A glutamate stands at the edge of a largely hydrophobic patch of strands and loops on the target, an IrrE N-terminal-like domain-containing protein from Oscillospiraceae. A 77-residue minibinder directed at this site was mutated in rounds, each variant being compared with its parent, the best design up to that point. All structures and effects on binding came from computation, not experiment.

Target sequence: MERFKSAADALVERFHTADPFALCGFLDVELLELPLPARIRGFYASPLGVPIVYLNSGLSDPKERAAVCAHELGHALLHTGYNSFFLKQSTDFVTARYEREADLFAGFLLLDRQTLADCRANGWTVEQVSRYTALPPRVVEQCLRERGPV

Starting binder sequence: MTKEQREELLRDIDEMKLASPEDVQRLIDALENAPYGKDPAIKRLVDWLKSIAPMVNPSFENTLKRLIKKLLRMLRQ

The predicted pose of the binder on its target:
């Protein structure tokens, strides 16, 4: 069982919410909304050891805001000391792995078992779920695979 | 930096205006010119302030003040 799936499930069990904004508050992870350059939706850093999720104040879509916040919260929980702003500009294998892990954490947090079951029952494609949730298609596909029967 | 200096700075931050990049720059200048300005922890706080200063606006002033105070309290932790 993937570490990121278990981490997301444990938070929901402990705090009774999947809302990444509320979880930041419960976990004492600071949330800072700033007018970042348009190409930057958000990032994570821990200045002076204080974990901060940065969110671009220009994001207006609640689904996108939640997906970005959950992704950066994943870094706060899984990747101590990682600065996702500067490292997202890198193509090395460590950066790619950390970004994939944060995406999967966000996916398991935001696509709970009931939501995935409903998507399957309704016959929604990976692409439709991806557009609805603002999560990458590969993340949606992986969450369907890991939480589904078979 | 002494505990008394830190507590005085915490009070000063409550009272100052931090609604613009220029306001943040005034804080940066004050920190760099203070007796504790060469303290490595203060230099790191200044570096952080420089990184966010261009993006500061009135709507996030209270959040900025709270965060600066949290960072100051963490300097000796």
């Amino acid at each position: 069982m993937e570490r990121f799936k278990s981490a997301a499930d444990a938070l929901v069990e402990r705090f009774h919410t999947a809302d990444p904004f509320a979880l930041c508050g419960f976990l004492d992870v600071e949330l800072l909304e700033l007018p970042l350059p348009a190409r930057i939706r958000g990032f994570y850093a821990s200045p002076l050891g204080v974990p901060i999720v940065y969110l671009n104040s220009g994001l207006s879509d609640p689904k996108e805001r939640a997906a970005v916040c959950a992704h950066e919260l994943g870094h706060a929980l899984l990747h101590t000391g990682y600065n996702s702003f500067f490292l997202k500009q890198s193509t090395d294998f460590v950066t790619a792995r950390y970004e994939r892990e944060a995406d999967l954490f966000a996916g398991f947090l935001l696509l709970d078992r009931q939501t995935l079951a409903d998507c399957r029952a309704n016959g929604w494609t990976v692409e439709q779920v991806s557009r609805y949730t603002a999560l990458p298609p590969r993340v949606v596909e992986q969450c369907l695979r890991e939480r589904g029967p078979v | 930096m002494t505990k008394e200096q830190r507590e005085e700075l915490l009070r000063d931050i409550d009272e100052m205006k931090l609604a613009s990049p220029e306001d943040v720059q005034r804080l940066i200048d004050a920190l760099e010119n203070a007796p504790y300005g060469k303290d490595p922890a203060i230099k790191r706080l200044v570096d952080w302030l420089k990184s966010i200063a261009p993006m500061v606006n009135p709507s996030f002033e209270n959040t900025l003040k709270r965060l600066i105070k949290k960072l100051l309290r963490m300097l000796r932790q």

The starting binder met the target through its third and fourth helices. Its nonpolar side chains lay against target strand residues Leu32, Leu34 and Ile52 and the loop from Pro47 to Val50, while basic side chains faced target Asp28 and Glu30.

Round 1 mutated binder leucine 67 to isoleucine in helix 4, where the leucine lay against target Glu30, Leu32 and Ile52. The predicted effect was strongly positive, and the variant became the parent. Ile67 kept the same partners, but binder Trp48 now reached target Ile52, and binder Arg66 settled against Glu30. Branching nearer the backbone may have let the neighboring side chains fit more closely.

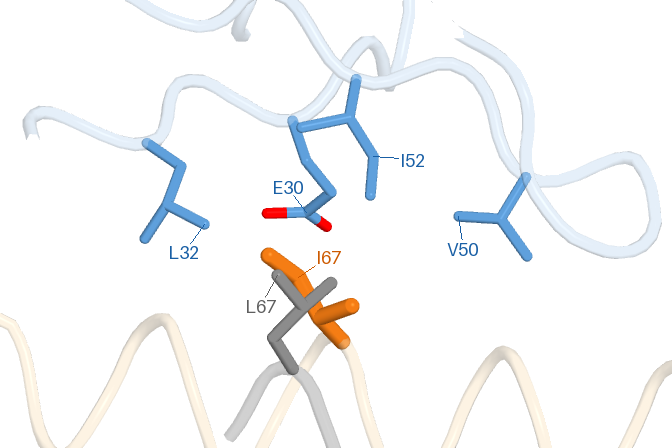
Binder leucine 67 (gray) to isoleucine (orange), with target Glu30, Leu32, Val50 and Ile52 in blue. The close-ups each come from a single predicted structure, whose polar contacts are dashed; the description keeps to bonds found in a majority of the models.

In round 2, the mutation was arginine 66 to lysine, at a helix 4 position that rested on target Glu30 and formed a salt bridge with it. This was predicted to weaken binding and was not kept. Lysine preserved both interactions, and binder Lys70 gained a hydrogen bond to the backbone of target Asp28, so the contacts did not explain the loss. Arginine's broader guanidinium group may pair better with the carboxylate.

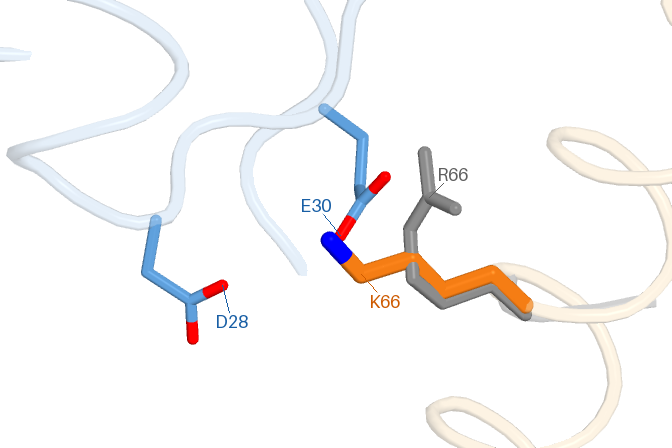
Binder arginine 66 to lysine, with target Asp28 and Glu30.

Round 3 changed lysine 70 to valine, also in helix 4. The lysine formed salt bridges with target Asp28 and Glu30 and lay along Glu30 and Val50. Binding was predicted to weaken greatly, and the parent stood. The variant could not be placed reliably on the target, probably because a short, uncharged side chain can neither reach nor complement the acidic pair.

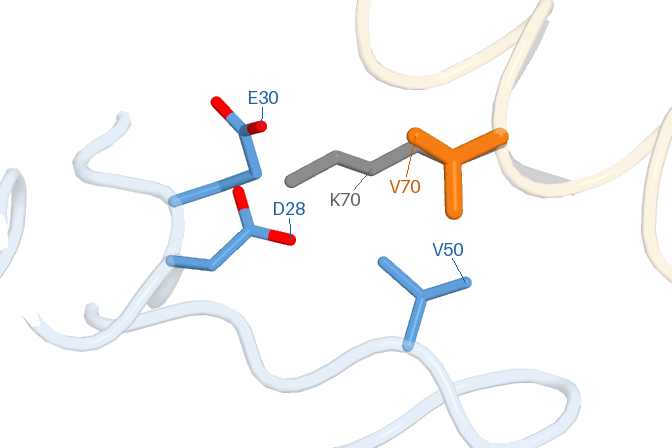
Binder lysine 70 to valine, overlaid on the parent's pose, with target Asp28, Glu30 and Val50.

The same link to target Asp28 and Glu30 was altered in round 4, with lysine 70 to proline. The predicted effect was strongly negative, and the mutation was discarded. No dependable bound arrangement emerged. Besides removing the charge, proline lacks the backbone amide hydrogen used in helical hydrogen bonding and may have distorted helix 4.

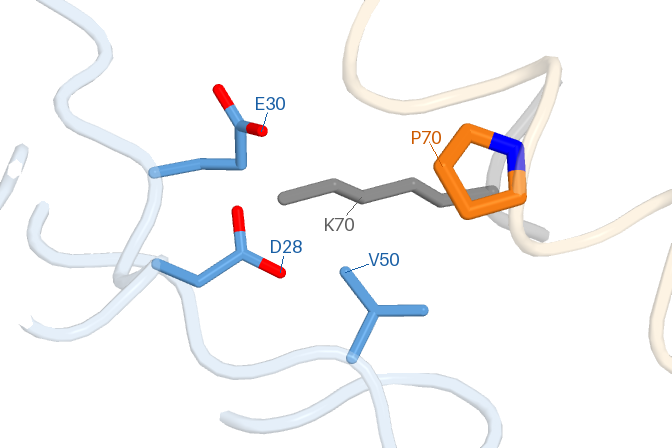
Binder lysine 70 to proline, overlaid on the parent's pose, with target Asp28, Glu30 and Val50.

Round 5 mutated glutamate 8 to glutamine in binder helix 1, where the residue had no lasting contact with the target. Predicted binding was essentially unchanged, and the parent was retained. Glutamine likewise stayed clear of the target, suggesting that charge at this position mattered little.

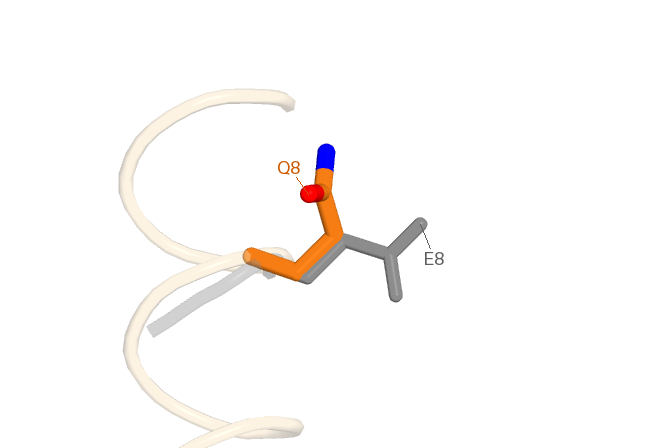
Binder glutamate 8 to glutamine, with no target residue near enough to be drawn.

Round 6 combined alanine 53 to lysine in helix 3 with leucine 71 to glutamate in helix 4. The alanine had no regular target partner, whereas the leucine touched target Pro47, Leu48 and Val50. The pair was predicted to weaken binding sharply and was dropped. The binder's placement became uncertain. A carboxylate against a nonpolar loop was the likelier cause, although the mutations were not tested separately.

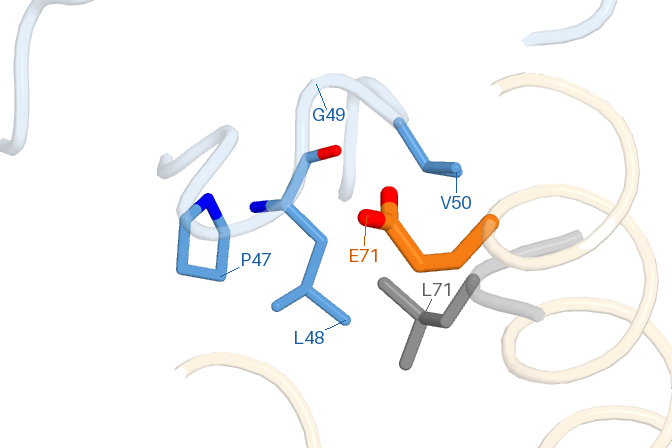
Binder leucine 71 to glutamate, with target Pro47, Leu48, Gly49 and Val50.

In round 7, arginine 66 to histidine and lysine 70 to histidine replaced the binder residues that paired with target Glu30 and, in the lysine's case, Asp28. A large negative effect was predicted, leaving the parent in place. The model gave no well-defined complex. Histidine is shorter than either residue and mostly uncharged at neutral pH, so it probably could not sustain the salt bridges.

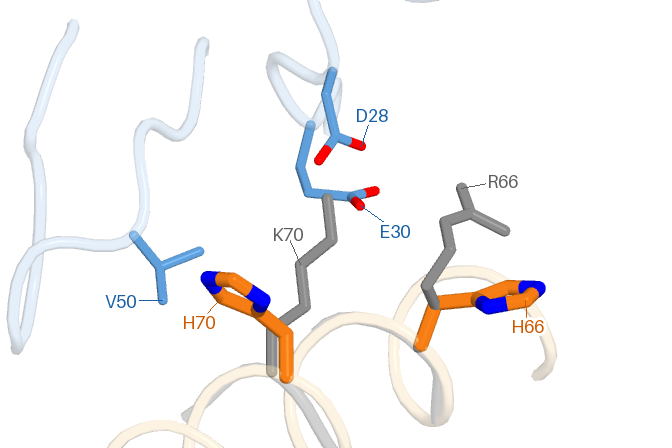
Binder arginine 66 to histidine and lysine 70 to histidine, overlaid on the parent's pose, with target Asp28, Glu30 and Val50.

Round 8 paired leucine 45 to phenylalanine with arginine 66 to glutamate. The leucine, in helix 3, only grazed target Leu48, while the arginine bridged to target Glu30. Together they were predicted to weaken binding greatly, and neither was carried forward. No trustworthy pose was obtained. Repulsion between the new glutamate and Glu30 was a plausible cause, but the bulkier phenylalanine could also have contributed.

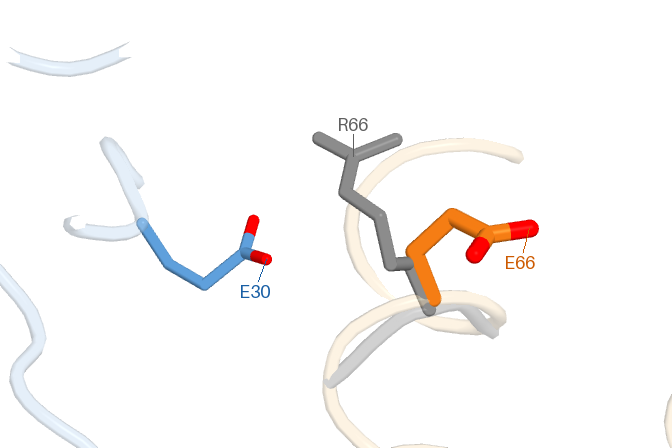
Binder arginine 66 to glutamate, overlaid on the parent's pose, with target Glu30.

Round 9 changed binder leucine 71 to tyrosine, at the position facing target Pro47, Leu48 and Val50. The predicted effect was positive, and this variant became the parent. Tyr71 touched only Leu48, which gained contact with binder Trp48 and lost it with binder Leu75. The aromatic rings may have enclosed that target leucine more snugly, though the contacts alone did not show a clear advantage.

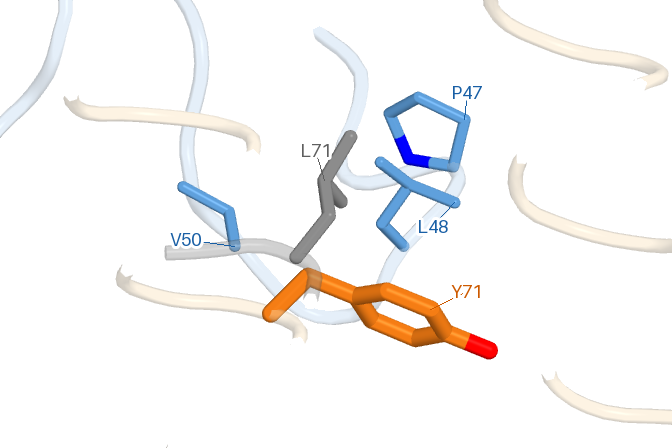
Binder leucine 71 to tyrosine, with target Pro47, Leu48 and Val50.

Tryptophan 48 to isoleucine followed in round 10. From helix 3, the tryptophan spanned target Pro47, Leu48 and Ile52 and formed a hydrogen bond with target Tyr54. The mutation was predicted to weaken binding severely and was set aside. The variant had no convincing position on the target. Isoleucine offers neither the broad indole ring nor its hydrogen bond donor, so hydrophobicity alone appeared insufficient here.

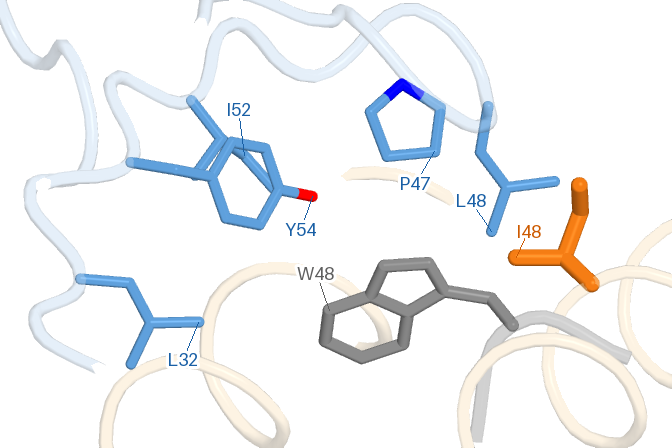
Binder tryptophan 48 to isoleucine, with target Leu32, Pro47, Leu48, Ile52 and Tyr54.

Round 11 mutated methionine 55 to threonine, where helix 3 met target Leu34 and Pro35. The predicted effect was negative, so methionine stayed. Threonine touched the same residues, while binder Lys70 no longer lay against target Glu30, though it kept the salt bridge. A smaller, more polar side chain probably covered this nonpolar surface less well.

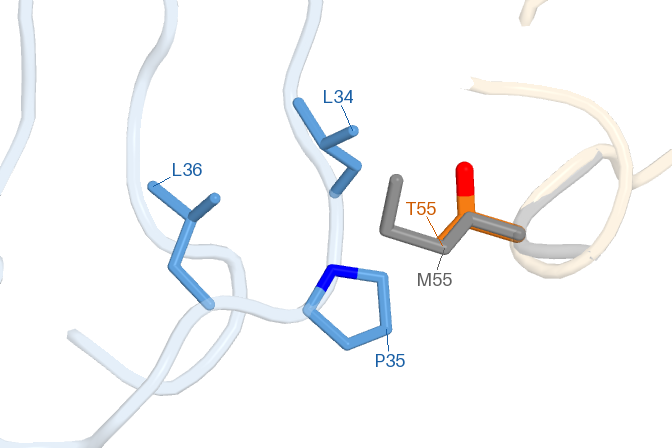
Binder methionine 55 to threonine, with target Leu34, Pro35 and Leu36.

In round 12, binder arginine 66 to aspartate changed a salt bridge partner of target Glu30. Binding was predicted to weaken substantially, and the parent was kept. The aspartate sat close to Glu30, putting like charges together. Turning attraction into repulsion would explain why this loss exceeded that with lysine.

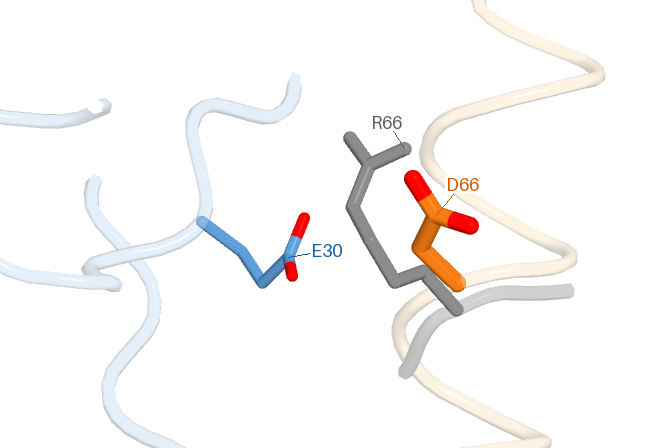
Binder arginine 66 to aspartate, with target Glu30.

Round 13 introduced binder isoleucine 52 to leucine in helix 3 and phenylalanine 60 to valine in helix 4. The isoleucine brushed target Leu34, and the phenylalanine rested on target Leu32 and Leu34. The combination was predicted to strengthen binding, and both mutations entered the parent. Val60 kept those partners, and Leu52 touched them lightly. Binder Met55, Leu64 and Ile67 gained contact with target Leu36, Leu32 and Val50, respectively. Removing the bulky ring may have let the helices sit closer, but neither mutation could be credited alone.

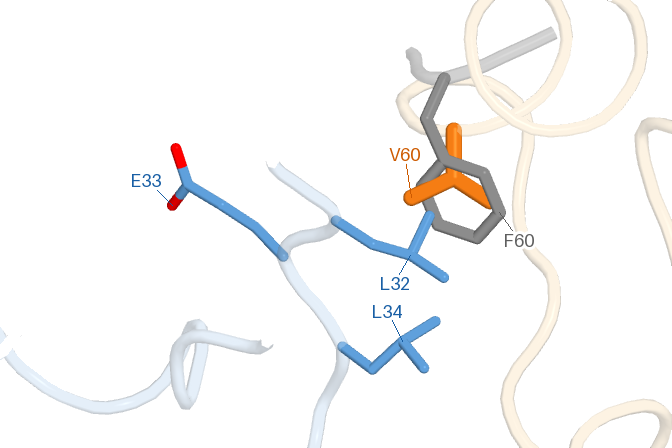
Binder phenylalanine 60 to valine, with target Leu32, Glu33 and Leu34.

Round 14 brought together isoleucine 67 to valine and tyrosine 71 to histidine. The binder's isoleucine contacted target Glu30, Val50 and Ile52, and its tyrosine contacted target Leu48. The predicted effect was roughly neutral, and the parent remained. Both replacements kept these contacts, and His71 added a hydrogen bond to the Leu48 backbone. Retaining a beta-branched residue and an aromatic ring may have sufficed, although opposing effects could also have cancelled.

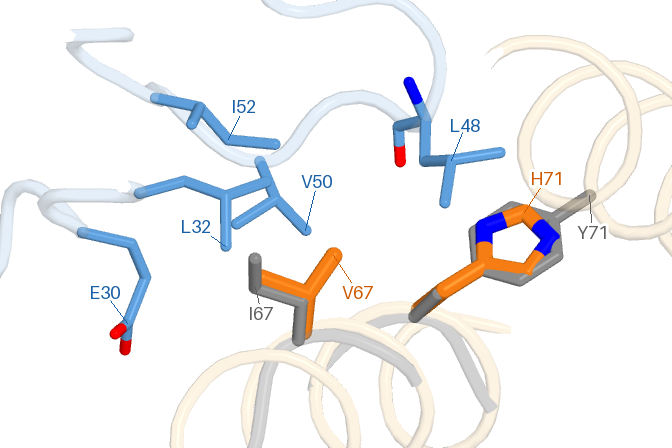
Binder isoleucine 67 to valine and tyrosine 71 to histidine, with target Glu30, Leu32, Leu48, Val50 and Ile52.

In round 15, arginine 66 to valine accompanied isoleucine 67 to leucine. The binder's arginine paired with target Glu30, and its isoleucine touched target Glu30, Val50 and Ile52. This variant was predicted to weaken binding and was not adopted. Val66 scarcely reached Glu30, Leu67 lacked the Val50 contact, and binder Leu64 parted from target Leu32. The lost salt bridge and looser packing probably both contributed, the latter in keeping with round 1.

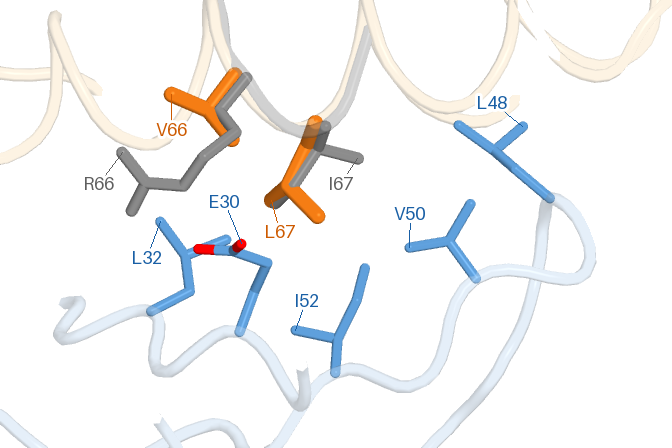
Binder arginine 66 to valine and isoleucine 67 to leucine, with target Glu30, Leu32, Leu48, Val50 and Ile52.

Round 16 mutated binder methionine 55 to tyrosine, where the methionine covered target Leu34, Pro35 and Leu36. Little change in binding was predicted, and the parent was retained. Tyrosine kept Leu34 and Pro35 and reached target Pro37 in place of Leu36. Taken with the threonine result, this suggested that ample nonpolar surface mattered more here than exact shape.

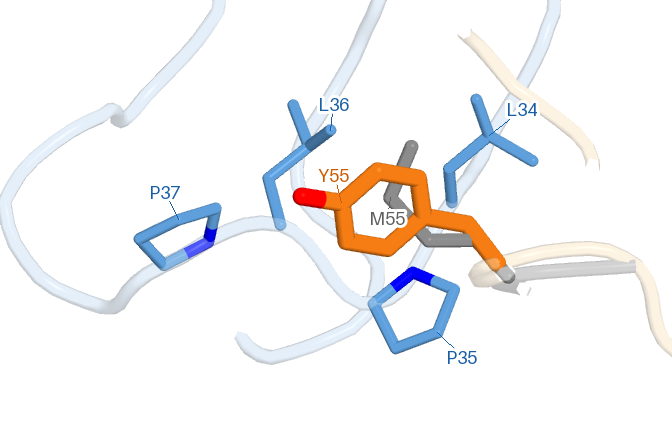
Binder methionine 55 to tyrosine, with target Leu34, Pro35, Leu36 and Pro37.

The best design overall came from round 13 and was predicted to bind far more strongly than the starting binder, with a confidently modelled interface. It carried isoleucine 52 to leucine, phenylalanine 60 to valine, leucine 67 to isoleucine and leucine 71 to tyrosine.

Final binder sequence: MTKEQREELLRDIDEMKLASPEDVQRLIDALENAPYGKDPAIKRLVDWLKSLAPMVNPSVENTLKRIIKKYLRMLRQ

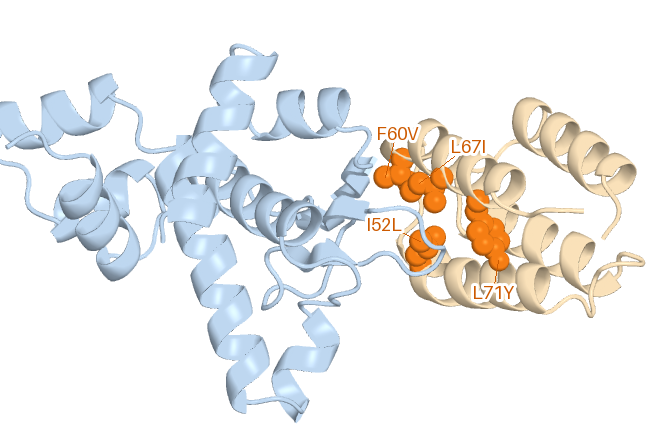
The final complex, with the target in pale blue, the binder in pale orange and side chains that differ from the start as orange spheres.

For this target, the predictions favored long, positively charged side chains beside a closely fitted hydrophobic face. Binder Arg66 paired with target Glu30, and binder Lys70 with both Asp28 and Glu30. Binder Trp48 supplied a broad ring against target Pro47, Leu48 and Ile52, along with a hydrogen bond to Tyr54. Elsewhere on the binder, the favored residues were beta-branched isoleucine at 67, an aromatic such as tyrosine at 71 against target Leu48, and a large side chain such as methionine or tyrosine at 55. Val60 with Leu52 suited target Leu32 and Leu34. Binder Thr63 and Leu64 on target Leu32, and binder Met74 on target Gly49, completed the interface but were not varied.

The predictions disfavored acidic residues facing target Glu30, short or uncharged replacements for the binder's basic pair, and even lysine in place of Arg66. They also argued against losing the tryptophan, placing a small polar residue at binder position 55 and, less certainly, setting a negative charge against the target's nonpolar loop.